The site on ubiquitin-conjugating enzyme E2 2, from the Sordariomyceta fungi, posed a problem of mixed chemistry. Its strands exposed greasy methionines beside small residues that offered little to grip, with charges of both signs around the rim. The binder, a 112-residue nanobody, had to cover the one without clashing with the other. All structures and binding outcomes here were computed rather than measured.

Target sequence: MSTVTGVAALLSRQLREIQKSKDLSGVSCGLISDANMFEWEIMLMISDDCKYYGGGNFRARLTFPPDYPLMPPSLTFQSPGIPFHPNVYPDGRLCISILHPPEEDQYGYEKASERWSPVQTPETILVSVLSLFHDLSDESPANVEAGKLLREEREGKHKEFRKAVRKSVRESLGED

Starting nanobody: EVQLVESGGGLVQAGGSLRLSCVASGINISNHIMAWYRQPPGNERDWVATILGDLTLYADSVKGRFTVSRDNAKNTLYLQMNSLEPEDTATYYCWDFRHKIWGQGTLVTVSS

Here is the predicted structure of the unmutated complex.
């Protein structure tokens, strides 16, 4: 038997814990295919009081590697309605430090404590993802345009970041 | 005023079927993430199923037996429950993720 069976058992326990969690009231997750424990469907409802992203229904796929939890999963937002966000590539891939493989001294720009650690769980990941919609950074953006517009809007130059975000929210709701 | 009203609960023999309804008023739920939860007697509220558009997700304990669906024309969420077991006994609630509101619940009792 492959080591994949042991990881699947861990993921099954972790999925049940998320489904019972009261800290993730805006999140629903589960399996599309019962045969594949390594791929989770995530539905994120962003609270109406969130400044830019309020009311959005963002779908994401959380994909686990065979050597989880030694290596991080990846999270990819799905069309329609990929959020316009500094940490989200235009193709939907989420780029945050806790999902970067553990490298002792890769480039030296991120502290090792900020990268993936096996103590992270799908629940801690989803909490971090929800916080991204509230705590925006324009530094080293995965989406360069989003980072630029956010910085310029914070400087009072325009409202174009907000406009682009609201478009992605409408798309997430199936609206034109 | 925004309301969710569940109905369709009742007493049923093990192996039987019921169809629950959740009628929404004051809002259009067609593009909302909607869910069914249940609260067994003396226990916490447990997740049962979620729907967004055509995408549905189910708790392991109900997969293959329960089906969540939506009728947009009637602004109504449904839960079709088949092959009912005594452990399915609970008060069933619908939940609108957007407005964060519960219905009042409908009681399902499954006797052996």
């Amino acid at each position: 038997m492959s080591t994949v069976t042991g990881v699947a058992a861990l993921l099954s326990r972790q999925l049940r814990e998320i489904q019972k969690s009261k800290d993730l009231s805006g999140v629903s997750c589960g399996l599309i295919s019962d045969a594949n424990m390594f791929e989770w469907e995530i539905m994120l409802m962003i609270s109406d009081d969130c400044k830019y992203y309020g009311g959005g229904n963002f779908r994401a796929r959380l994909t686990f590697p065979p050597d989880y939890p030694l290596m991080p999963p990846s999270l990819t937002f799905q069309s329609p309605g990929i959020p316009f966000h500094p940490n989200v590539y235009p193709d939907g891939r989420l780029c945050i430090s806790i999902l970067h493989p553990p490298e002792e001294d890769q480039y030296g720009y991120e502290k090792a404590s900020e990268r993936w650690s096996p103590v992270q769980t799908p629940e801690t990941i989803l909490v971090s993802v929800l916080s991204l919609f509230h705590d925006l950074s324009d530094e080293s953006p995965a989406n360069v345009e989003a980072g630029k517009l956010l910085r310029e809007e914070r400087e009072g130059k325009h409202k174009e970041f907000r406009k682009a975000v609201r478009k992605s929210v409408r798309e997430s709701l199936g609206e034109d | 005023e925004v309301q969710l009203v569940e109905s369709g609960g009742g007493l049923v023999q093990a192996g039987g079927s019921l169809r629950l309804s959740c009628v929404a008023s004051g809002i259009n739920i067609s593009n909302h993430i909607m869910a069914w939860y249940r609260q067994p007697p003396g226990n916490e509220r447990d997740w049962v199923a979620t729907i967004l558009g055509d995408l549905t997700l189910y708790a392991d304990s109900v997969k293959g037996r329960f089906t969540v669906s939506r009728d947009n024309a009637k602004n109504t969420l449904y839960l079709q429950m088949n092959s009912l077991e005594p452990e399915d006994t609970a008060t069933y609630y619908c939940w609108d993720f957007r407005h964060k509101i519960w219905g009042q619940g409908t009681l399902v009792t499954v006797s052996s």

Numbering ran sequentially along each chain, without an antibody scheme, and every swap was in the binder. The starting design, the first to serve as the current lead, laid its CDR loops across the target's Met43 and Met45. Its framework added salt bridges from Glu44 and Lys63 to the target's Lys22 and Asp34, respectively, and set Trp47 against the target's Gln19.

The first mutant was S30E+L52D+F97Y. Ser30 in CDR1 had no steady contact, Leu52 in CDR2 lay against the target's Met43 and Arg59, and Phe97 in CDR3 covered its Gly26, Ser28 and Met45. Modeling suggested that these swaps loosened binding relative to the current lead. No reliable pose emerged, and no single swap could be blamed.

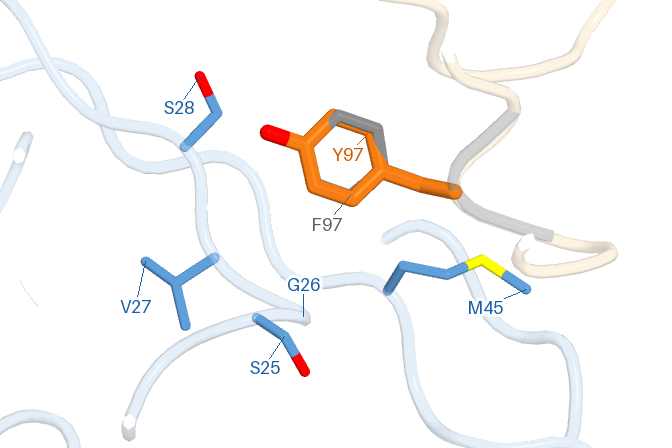
F97Y overlaid on the earlier pose near the target's Gly26, Ser28 and Met45, with the old side chain gray, the new one orange and target residues blue. The close-ups each come from a single predicted structure, whose polar contacts are dashed; a bond that most other predictions lack is treated as absent in the text.

I33L changed a CDR1 isoleucine that rested on the target's Met43 and Asn57. This swap was predicted to weaken the interaction. The complex could not be placed with confidence. Since leucine is about as large and greasy as isoleucine, shape probably mattered here.

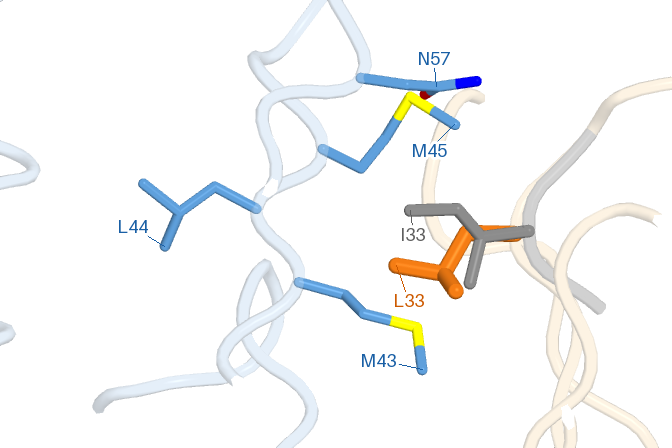
I33L beside the target's Met43, Met45 and Asn57.

T50I+L55T+L57Y reworked CDR2. Thr50 had hydrogen-bonded to the target's Ser28 and touched its Met43. Leu55 had met the target's Ile32, Glu41, Met43 and Arg59, and Leu57 its Cys29, Gly30, Glu41 and Met43. The swaps left the modeled hold looser than the current lead's, with no dependable pose. Losing the Thr50 hydroxyl or reshaping the cover over Met43 could each have contributed.

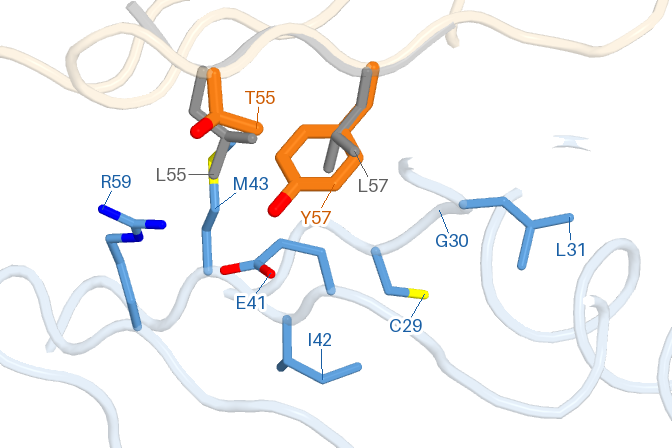
L57Y and L55T overlaid on the earlier pose, near the target's Gly30, Glu41, Met43 and Arg59.

Mutant I33M returned to the isoleucine touching the target's Met43 and Asn57. It was predicted to lower affinity, and its placement was uncertain. A flexible, unbranched chain was apparently not enough on its own.

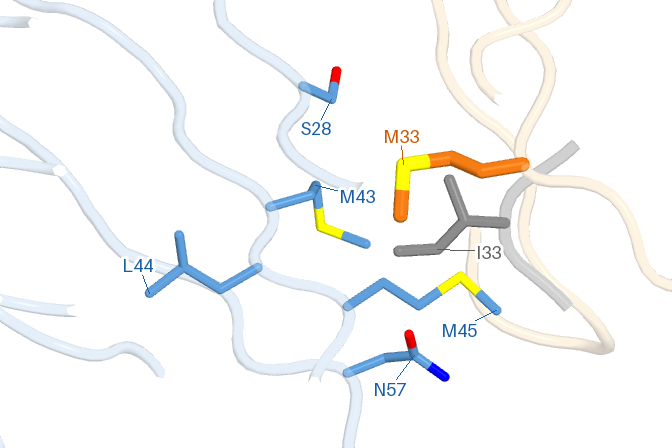
I33M with the target's Ser28, Met43, Met45 and Asn57.

F97L replaced the ring lying over the target's Gly26, Ser28 and Met45. The calculation pointed to looser binding than the current lead's and gave no trustworthy pose. A flat ring may have covered this shallow patch better than leucine could.

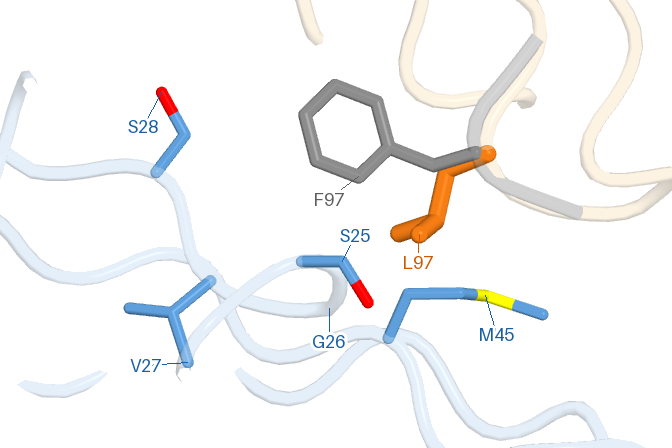
F97L overlaid on the earlier pose, by the target's Gly26, Ser28 and Met45.

S30E+L52D+F97A again altered the idle Ser30, Leu52 on the target's Met43 and Arg59, and Phe97 on its Gly26, Ser28 and Met45. The combination weakened the predicted interaction, leaving the pose unresolved. Alanine removed the ring, but the same trio had also lost with tyrosine there, so the cause remained open.

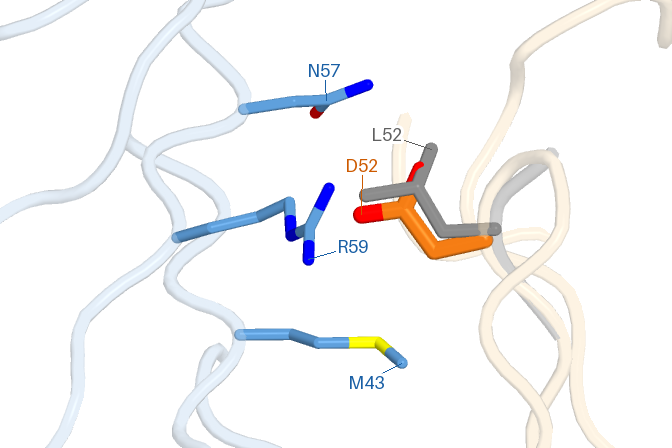
L52D overlaid on the earlier pose, near the target's Met43, Asn57 and Arg59.

N31K+I33M+F97Y spanned CDR1 and CDR3. Asn31 had made a backbone hydrogen bond to the target's Asn57 and further bonds to its Glu175 and the Leu173 backbone. Ile33 had touched the target's Met43 and Asn57, and Phe97 its Gly26, Ser28 and Met45. The modeled hold became far tighter, and this mutant took over as the current lead.

Lys31 kept only the bond to Asn57. Met33 now spanned the target's Ser28, Met43 and Met45, while Tyr97 lay on Gly26 and Met45. The binder's Leu52, Leu57 and Arg98 also gained packing against the target's Asn57, Ser28 and Asp48, respectively. Because I33M had lost alone, the gain probably depended on its companions, perhaps through a better shared fit around Met45.

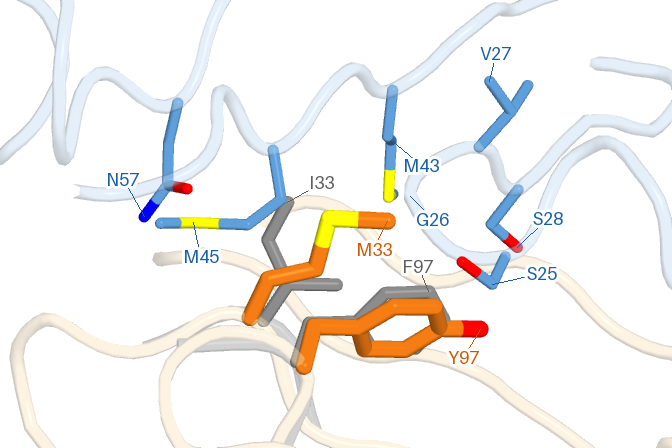
I33M and F97Y among the target's Gly26, Ser28, Met43 and Met45.

G53T+L55R+L57D changed Gly53, which only grazed the target's Arg59, Leu55 on its Met43 and Arg59, and Leu57 on its Ser28, Cys29, Gly30, Glu41 and Met43. Computed affinity fell sharply from the current lead's, and no credible pose was found. The swaps would have put an arginine near the target's Arg59 and an aspartate near its Glu41, so repulsion plausibly compounded the loss of two leucines.

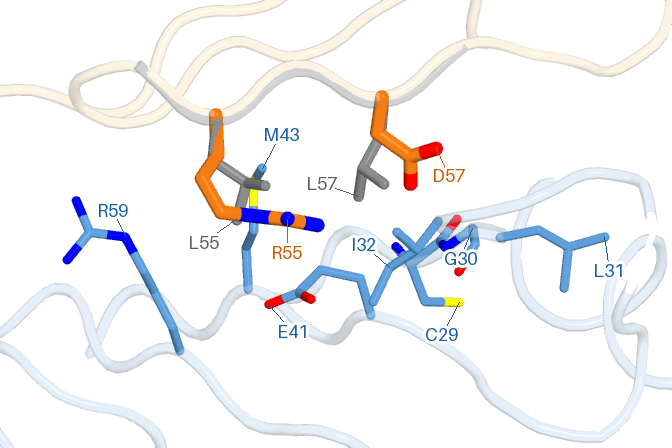
L55R and L57D overlaid on the earlier pose, near the target's Glu41, Met43 and Arg59.

L55R+Y97K+R98Y replaced Leu55 on the target's Met43 and Arg59, Tyr97 on its Gly26 and Met45, and Arg98, which touched Met45 and formed a salt bridge with the target's Asp48. The modeled complex suggested much looser binding. Arg55 kept the leucine's packing and bonded to the target's Asn57 backbone, but sat close to the like-charged Arg59. Lys97 bonded to the target's Val27 backbone, Tyr98 touched its Met45 and bonded to Ser47, and Lys31 lost its bond to Asn57. The new hydrogen bonds apparently could not repay the repulsion and the missing salt bridge and ring at 97.

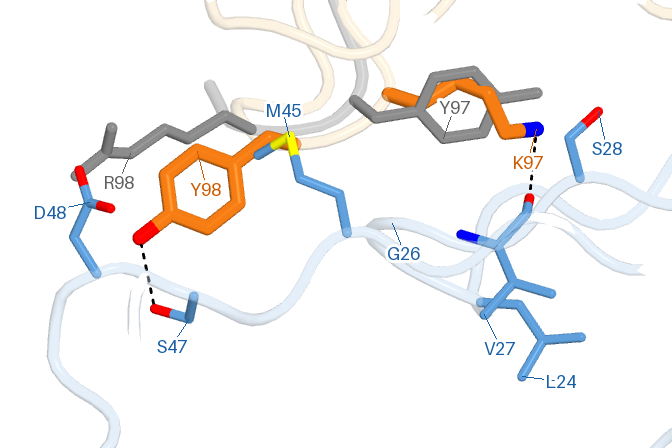
R98Y and Y97K, with the old binder overlaid on the new pose, near the target's Val27, Met45, Ser47 and Asp48.

S30K+L52Y+Y97P altered the uninvolved Ser30, Leu52 on the target's Met43, Asn57 and Arg59, and Tyr97 on its Gly26 and Met45. These swaps greatly weakened the predicted interaction. With no firm pose, crowding at 52 and a proline distorting CDR3 were only possibilities.

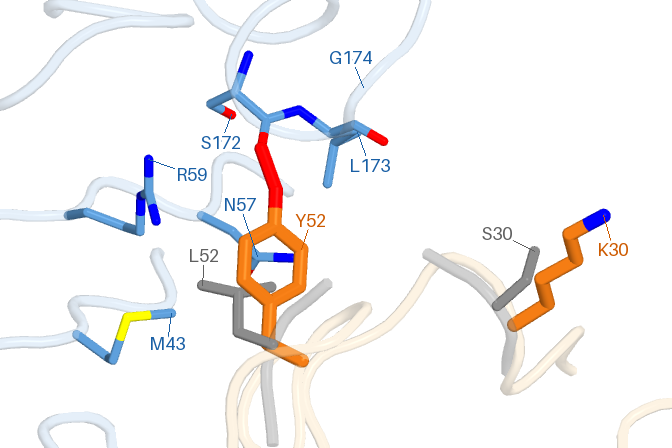
L52Y and S30K with the target's Met43, Asn57, Arg59 and Leu173.

L55V+Y97H+R98W changed Leu55 on the target's Met43 and Arg59, Tyr97 on its Gly26 and Met45, and Arg98 on its Met45 and Asp48. The expected hold was far looser than the current lead's, and the pose was in doubt. Tryptophan could not supply a salt bridge, and the smaller valine and histidine may have left the methionines less covered.

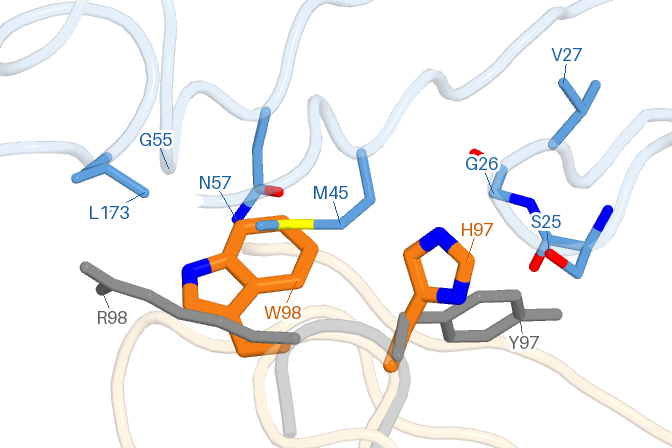
Y97H and R98W overlaid on the earlier pose, near the target's Gly26, Met45 and Gly55.

Mutant M33A trimmed the side chain spanning the target's Ser28, Met43 and Met45. It was predicted to lower affinity severely and yielded no convincing pose. A methyl group presumably could not reach both methionines, leaving a gap in the middle of the interface.

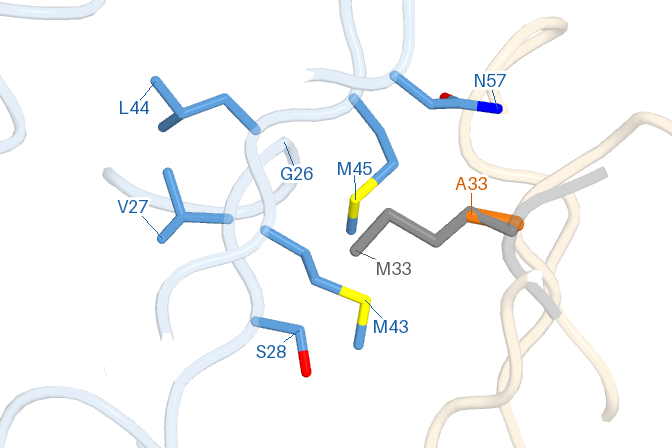
M33A beside the target's Ser28, Met43 and Met45.

L52F+G53R+L55E replaced Leu52 on the target's Met43, Asn57 and Arg59, Gly53 at the fringe of Arg59, and Leu55 on Met43 and Arg59. Modeling indicated much looser binding than the current lead's. Phe52 left Met43 and Arg59 to lie on the target's Asn57 and Leu173, and Arg53 touched its Gly174. Glu55 kept the leucine's packing and gained a salt bridge to Arg59, but came close to the target's Glu41. With both charges nearby, position 55 seemed a poor home for either sign, though the displaced ring may also have hurt.

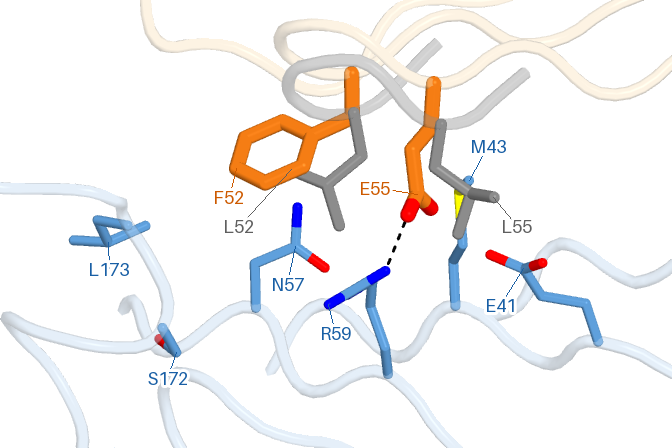
L55E and L52F near the target's Glu41, Met43, Arg59 and Leu173.

R98Y isolated the arginine that lay on the target's Met45 and paired with its Asp48. This one swap markedly weakened the computed interaction, and no pose could be trusted. The charge pair was likely an anchor that a neutral ring could not replace.

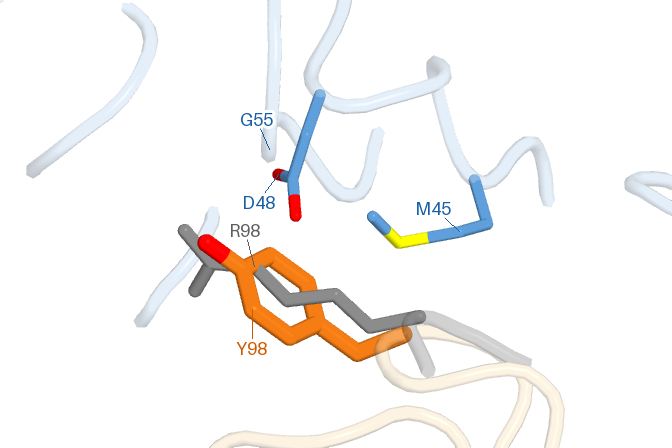
R98Y overlaid on the earlier pose, by the target's Met45, Asp48 and Gly55.

L52D changed only the leucine resting on the target's Met43, Asn57 and Arg59. It left the predicted hold tighter, and the mutant became the current lead. Asp52 still touched Met43, hydrogen-bonded to Asn57, and made both a salt bridge and a backbone hydrogen bond with Arg59, although Lys31 lost its bond to Asn57. A short acid seemed well matched to this polar edge. Its earlier losses had come in the starting background, alongside S30E and a change at 97, so context probably mattered.

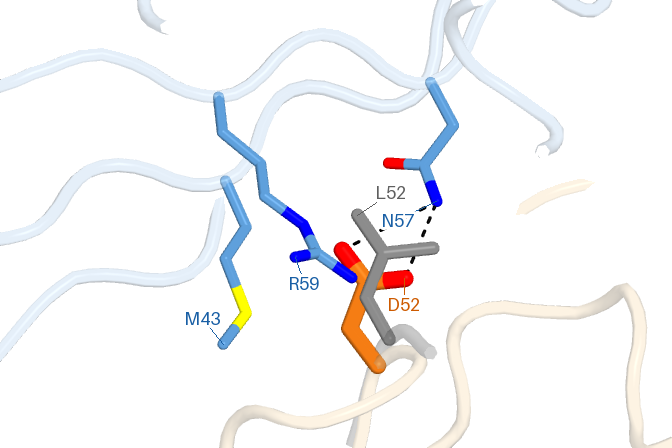
L52D with the target's Met43, Asn57 and Arg59.

D52N+Y97L+R98A changed Asp52, engaged with the target's Met43, Asn57 and Arg59, Tyr97, now on its Ser25, Gly26 and Met45, and Arg98 on its Met45 and Asp48. The mutant was predicted to lose a great deal of affinity and had no reliable pose. Two salt bridges and a ring went at once, so their shares could not be separated.

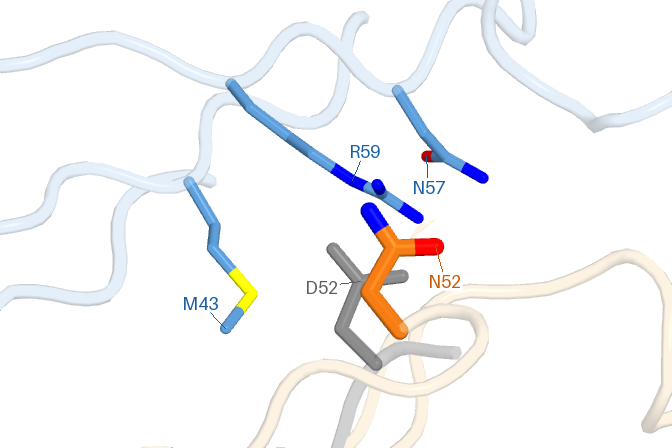
D52N beside the target's Met43, Asn57 and Arg59.

D52G+L57P+Y97I replaced Asp52 at the target's Met43, Asn57 and Arg59, Leu57 on its Cys29, Gly30, Glu41 and Met43, and Tyr97 on its Ser25, Gly26 and Met45. The model suggested far looser binding than the current lead's, without settling on a pose. Beyond the lost acid and ring, glycine and proline may have disturbed the backbone around CDR2.

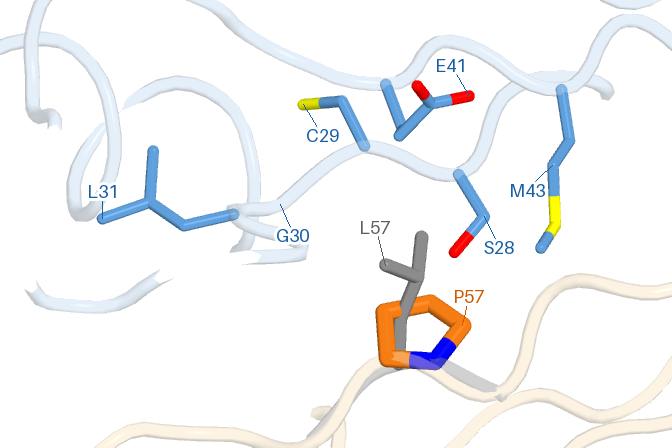
L57P overlaid on the earlier pose, near the target's Cys29, Gly30, Glu41 and Met43.

The best design overall carried N31K+I33M+L52D+F97Y. It had a confidently modeled interface and was predicted to bind far better than the start.

Final nanobody: EVQLVESGGGLVQAGGSLRLSCVASGINISKHMMAWYRQPPGNERDWVATIDGDLTLYADSVKGRFTVSRDNAKNTLYLQMNSLEPEDTATYYCWDYRHKIWGQGTLVTVSS

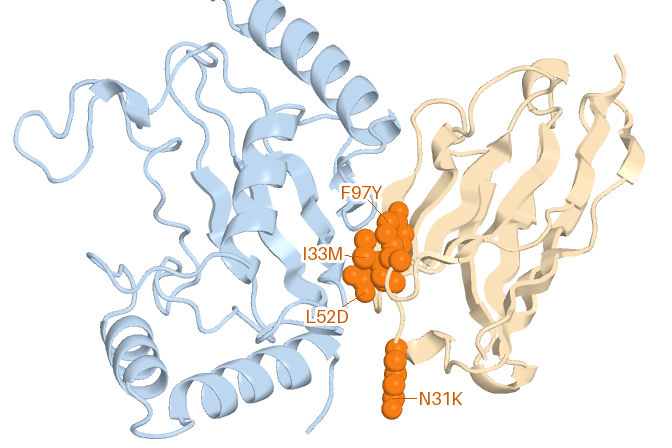
The whole final complex, with the target pale blue, the binder pale orange and side chains differing from the start as orange spheres.

The predictions favored hydrophobic cover over the target's two methionines, with a matched charge on either side. At the center, that meant a long side chain at binder position 33 and an aromatic ring at 97, here methionine and tyrosine. These paid off only when introduced together with Lys31, whose own role stayed unexplained. At the edges, single swaps supported an acid at 52 for the target's Arg59 and an arginine at 98 for its Asp48. Thr50 bonding to the target's Ser28 and leucines at 55 and 57 over its Met43 also appeared worth keeping, though they were only changed in combinations. The framework contacts were never varied.

The predictions argued against shrinking 33, dropping the ring at 97 or removing the charge at 98. With less certainty, they disfavored bulky rings at 52, charges at 55 or 57, and prolines at contact positions. They also cautioned against dismissing a swap after one loss, since three of the four retained had first appeared in mutants predicted to bind worse.